A glycine sits in the middle of this site on Immunity protein 64 from Paenibacillaceae, leaving a gap among the side chains of the target strand that a 64-residue minibinder pairs with. The structures here are modeled, so read every effect on binding as a prediction rather than a measurement.

Target sequence: MGSTINIGLVYNDSKAIGKILEKLLGLVVENNGHFQSVKFCEDYDGESWIELDYPNMDTTFIDKMTKSYFVQIQSCLDLFQIEQLKTDIRIEKYDEFFGLLLLFNEDEILPNYSIESLEKITNSIINFIVEVHPVLNFDYAFCDHEAEIEYSPKEFKPEKYSLSFLPNLTNGVLGVRKSSWEINGLTERR

Starting binder: GPNPDDLTDDEAVEYLAERDFELTKLDTGAFRLENLDGNQFYQKTAKEALRYVQSGSVEDFLAL

Each variant is built on the best design so far, the incumbent, and compared with it. The first carries Gln40Asp in the binder's third strand, where the glutamine rests against target Val176 and shares a backbone hydrogen bond with it. Should the binder carry this replacement, its predicted affinity falls sharply. No reliable bound arrangement emerges, perhaps because a short, charged side chain makes a poor neighbor for valine.

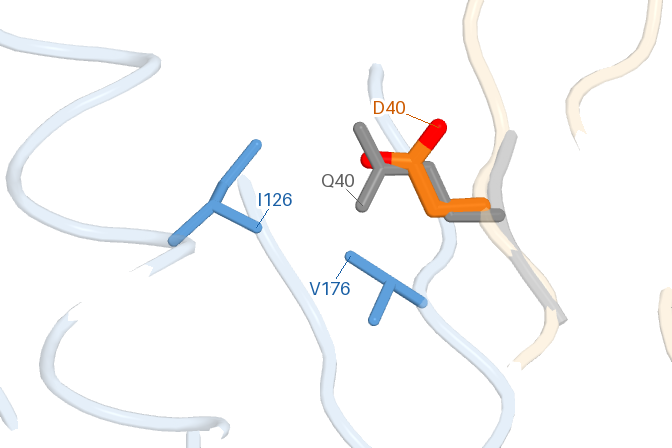
Gln40Asp overlaid on the incumbent's pose near target Ile126 and Val176, with the old side chain gray, the new one orange and target residues blue. Only one of the repeated predictions is pictured each time, with dashes for its possible hydrogen bonds; only those that persist from model to model count as bonds in the text.

Gln40Asn changes the same glutamine and comes with Tyr52Val, which replaces a second-helix ring lying against target Val173. The model estimates that the pair greatly diminishes binding, and it cannot place the binder with confidence. Both side chains get shorter and may fall short of their partners, but their effects cannot be separated.

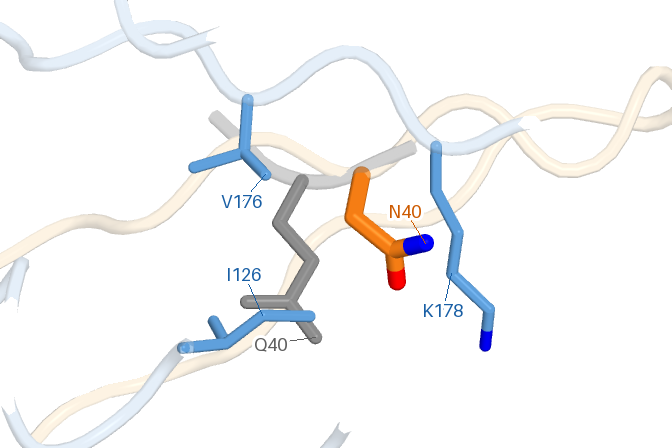
Gln40Asn with target Ile126, Val176 and Lys178.

Asn39Gly, Tyr42Met and Gln43Val all fall on the third strand. Binder Asn39 hydrogen-bonds to the backbone of target Lys178, and Gln43 touches target Val173. Tyr42 covers target Val130 and Val176 while its backbone pairs with Leu174. Carrying all three, the binder is probably far weaker than the incumbent. Its position becomes uncertain, possibly because glycine loosens the strand or methionine lacks the ring's broad face.

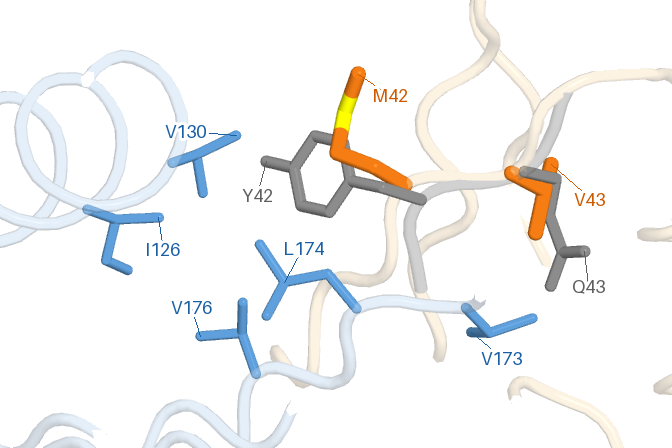
Tyr42Met and Gln43Val overlaid on the incumbent's pose, with target Val130, Val173, Leu174 and Val176.

Phe41Trp enlarges the binder ring that lies over the target's glycine, Gly175. The binder with this replacement is a stronger predicted hit and becomes the incumbent. The tryptophan only grazes target Leu174 and Gly175, so the contacts don't explain the gain, although a broad ring could suit the space that glycine leaves.

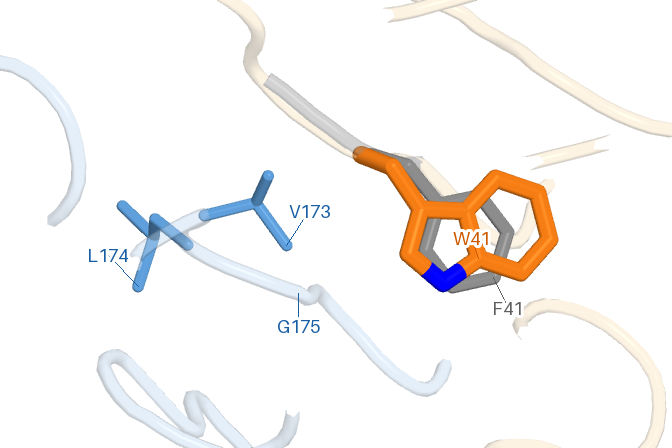
Phe41Trp with target Val173, Leu174 and Gly175.

Trp41Phe reverses that change, alongside Phe21Leu and Lys44Asp at binder loop positions with no lasting target contact. If these go ahead, the incumbent is expected to remain much the better binder. There is no trustworthy pose to inspect, and the smaller ring, altered loops or reversed charge could each contribute.

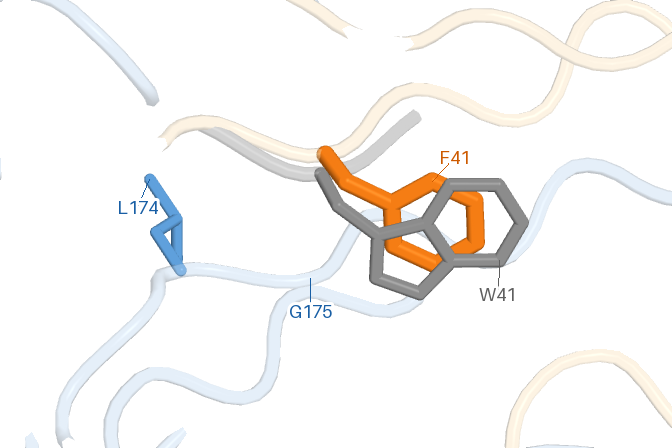
Trp41Phe overlaid on the incumbent's pose, with target Leu174 and Gly175.

Next, Trp41Phe is paired with Thr24Ser, at a first-strand binder position that makes no consistent contact. Should the binder carry both, its computed affinity falls. Phenylalanine brushes target Leu174 and Gly175 just as tryptophan does. Ring size is the likelier cause, given the earlier single replacement, but serine may play a part.

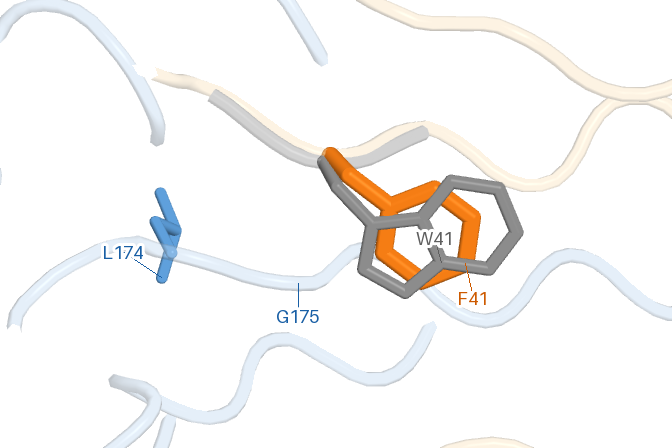
Trp41Phe beside target Leu174 and Gly175.

Phe31Trp, in the binder's second strand, and Glu48Asp, in its second helix, replace residues without a steady hold on the target. The model estimates that together they boost binding, and both carry forward. Trp31 still has no regular contact, and Asp48 just reaches target Asn171. Target Val173 trades binder Gln43 and Tyr52 for contact with Lys44 and a backbone hydrogen bond with Tyr42. This suggests an indirect shift in how the binder sits, which cannot be assigned to either replacement.

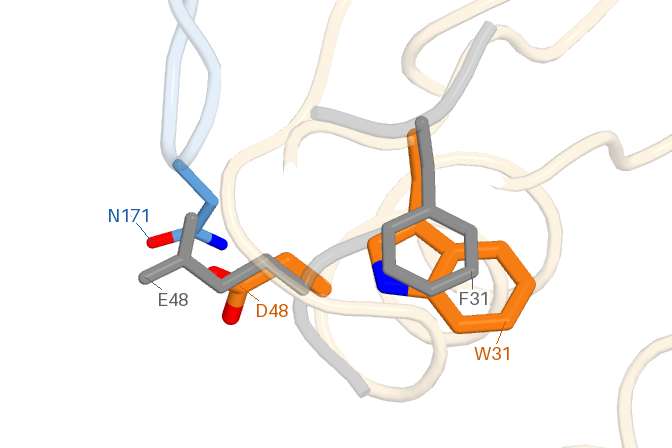
Glu48Asp and Phe31Trp with target Asn171.

Gln43Met replaces a glutamine that now only skims target Leu169, Asn171 and Gly172. With it come Ala12Ile in the first helix and Thr28Ser in a loop, neither at a steady contact. Carrying these, the binder is probably stronger than the incumbent, and all three are kept.

Met43 settles against target Val173, binder Tyr52 returns there, and Trp41 now lies on both Val173 and Gly175. The Val173 contacts made by Tyr42 and Lys44 disappear, as does one between binder Phe61 and target Leu169. Flexible, nonpolar methionine plausibly helps close a cluster around the valine, though it is not tested alone.

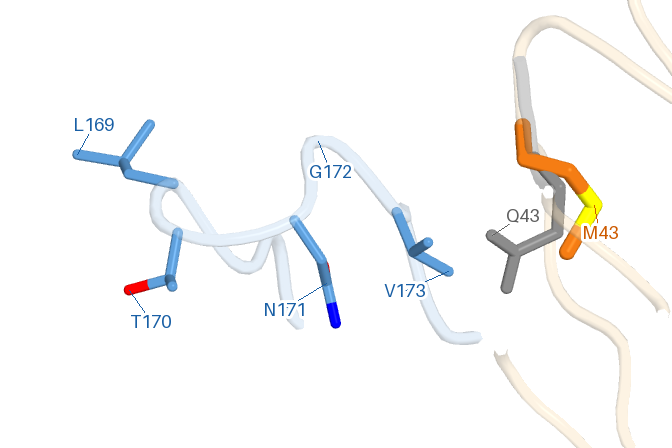
Gln43Met with the target stretch from Leu169 to Val173.

Gln40Tyr, Tyr42Ile and Met43Ile replace the strand residues that between them cover target Val176, Val130 and Val173. The binder with this set is a far weaker predicted hit. Tyr40 reaches target Ile126 and Val176, Ile42 touches Val130 and Leu174, Ile43 keeps Val173, and the backbone pairing survives. However, Val176 loses both position 42 and Phe61 of the binder, and Asn39 loses its bond to target Lys178. Those losses may outweigh the new nonpolar contacts.

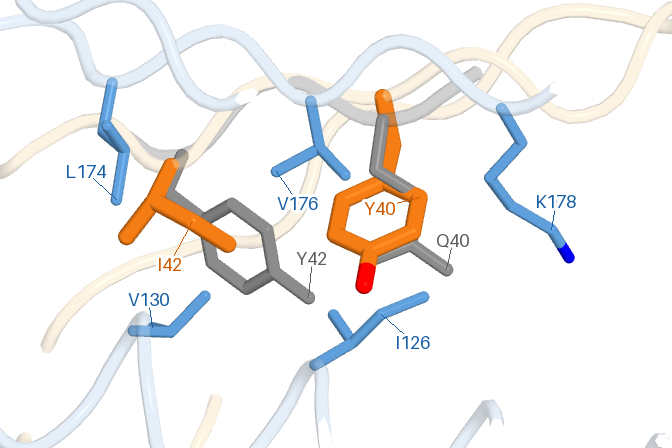
Tyr42Ile and Gln40Tyr with target Ile126, Val130, Leu174, Val176 and Lys178.

Asn39Met and Tyr42Glu replace the residue bonded to target Lys178 and the ring over Val130 and Val176. If both go ahead, the incumbent is expected to bind far better. The variant finds no dependable pose. Burying a carboxylate among valines would be costly, and methionine lacks asparagine's hydrogen-bonding amide, so either could be responsible.

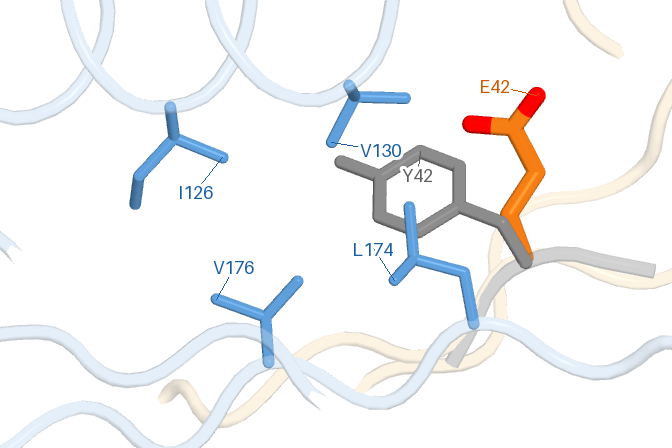
Tyr42Glu overlaid on the incumbent's pose, with target Ile126, Val130, Leu174 and Val176.

Trp41Phe now comes alone, with the tryptophan resting on target Val173 and Gly175. Should the binder carry it, predicted affinity drops steeply. Phenylalanine touches the same residues, so the difference presumably lies in how fully each ring covers them.

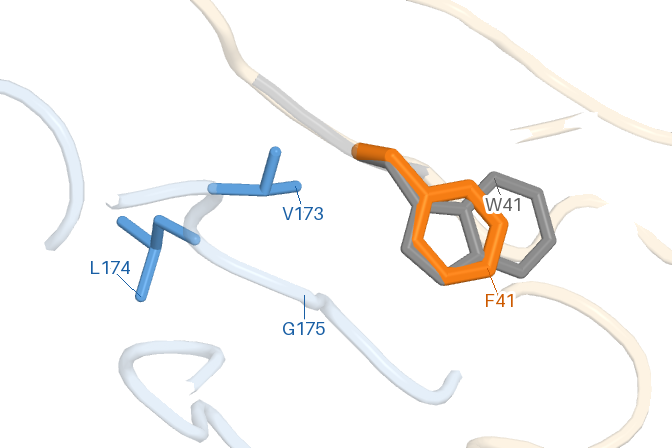
Trp41Phe with target Val173, Leu174 and Gly175.

Gln40Glu puts an acid of similar size in place of the amide beside target Val176. The model estimates that this diminishes binding. Glu40 keeps the backbone bond but leans on target Lys178 instead, forming a salt bridge, and binder Tyr52 picks up target Asn171. Meanwhile, Asn39 loses its bond to the Lys178 backbone. The charge pair apparently does not repay that loss and the lost packing on Val176.

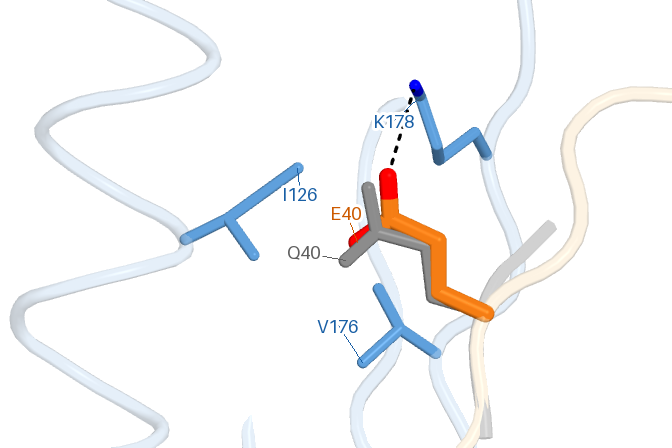
Gln40Glu with target Ile126, Val176 and Lys178.

Asn39Glu, Tyr42Leu and Met43Tyr alter the binder's link to target Lys178 and its cover over Val130, Val176 and Val173. Carrying them, the binder is probably much weaker than the incumbent. With no convincing complex to examine, I can only guess that the new charge and side-chain shapes fit the target strand poorly.

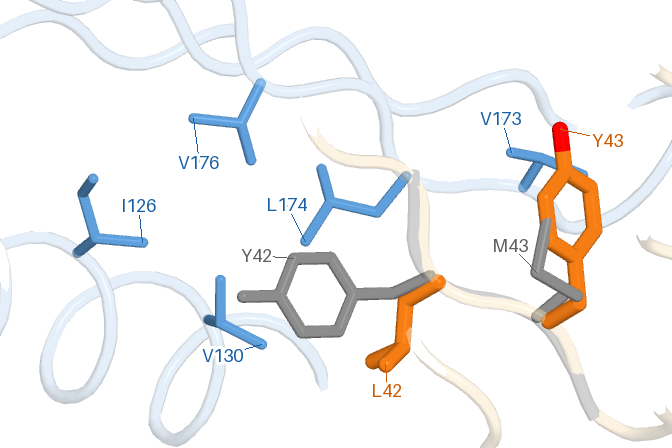
Tyr42Leu and Met43Tyr overlaid on the incumbent's pose, with target Val130, Val173, Leu174 and Val176.

Trp41Phe and Tyr52Met change both binder rings that touch target Val173. The binder with this pair is a weaker predicted hit. Both new residues keep the old partners, while binder Phe61 gains target Leu169 and binder Leu64 gains target Pro158. The setback is smaller than with Trp41Phe alone, so these contacts may partly compensate.

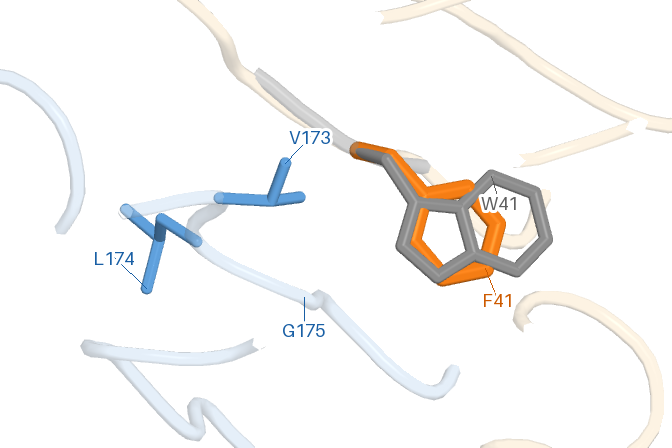
Trp41Phe beside target Val173, Leu174 and Gly175.

Ala30Lys adds a long, positive side chain at a second-strand position with no stable target contact. If it goes ahead, the incumbent is roughly matched in predicted binding and stays in place. The lysine only grazes target Pro134, probably too lightly to matter.

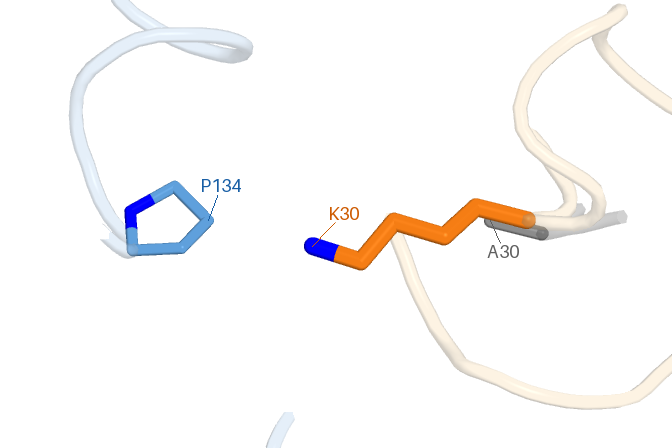
Ala30Lys with target Pro134.

The best design overall carries Ala12Ile, Thr28Ser, Phe31Trp, Phe41Trp, Gln43Met and Glu48Asp. It is predicted to bind far better than the starting binder, with a confidently modeled interface.

Final binder: GPNPDDLTDDEIVEYLAERDFELTKLDSGAWRLENLDGNQWYMKTAKDALRYVQSGSVEDFLAL

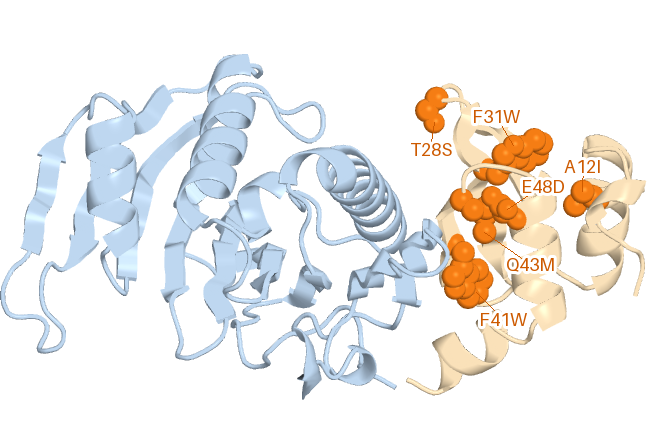
The final complex, with the target pale blue, the binder pale orange and side chains that differ from the start as orange spheres.

The predictions favor a binder strand, residues 39 to 43, that pairs with the backbone of target Leu174 and Val176 and covers the nearby valines. Single replacements give the clearest preferences: tryptophan over phenylalanine at binder position 41, above target Val173 and Gly175, and neutral glutamine over an acid at 40, beside Val176.

Combined replacements suggest keeping Asn39 for its hydrogen bond to target Lys178, aromatic Tyr42 over Val130 and Val176, and Met43 and Tyr52 as nonpolar cover for Val173. Binder Phe61, never varied, adds a ring against target Leu166 and Gly175 through Arg177. The predictions argue against acids along the pairing strand, against giving up the large rings at 41 and 42, and against trading existing packing and hydrogen bonding for a salt bridge.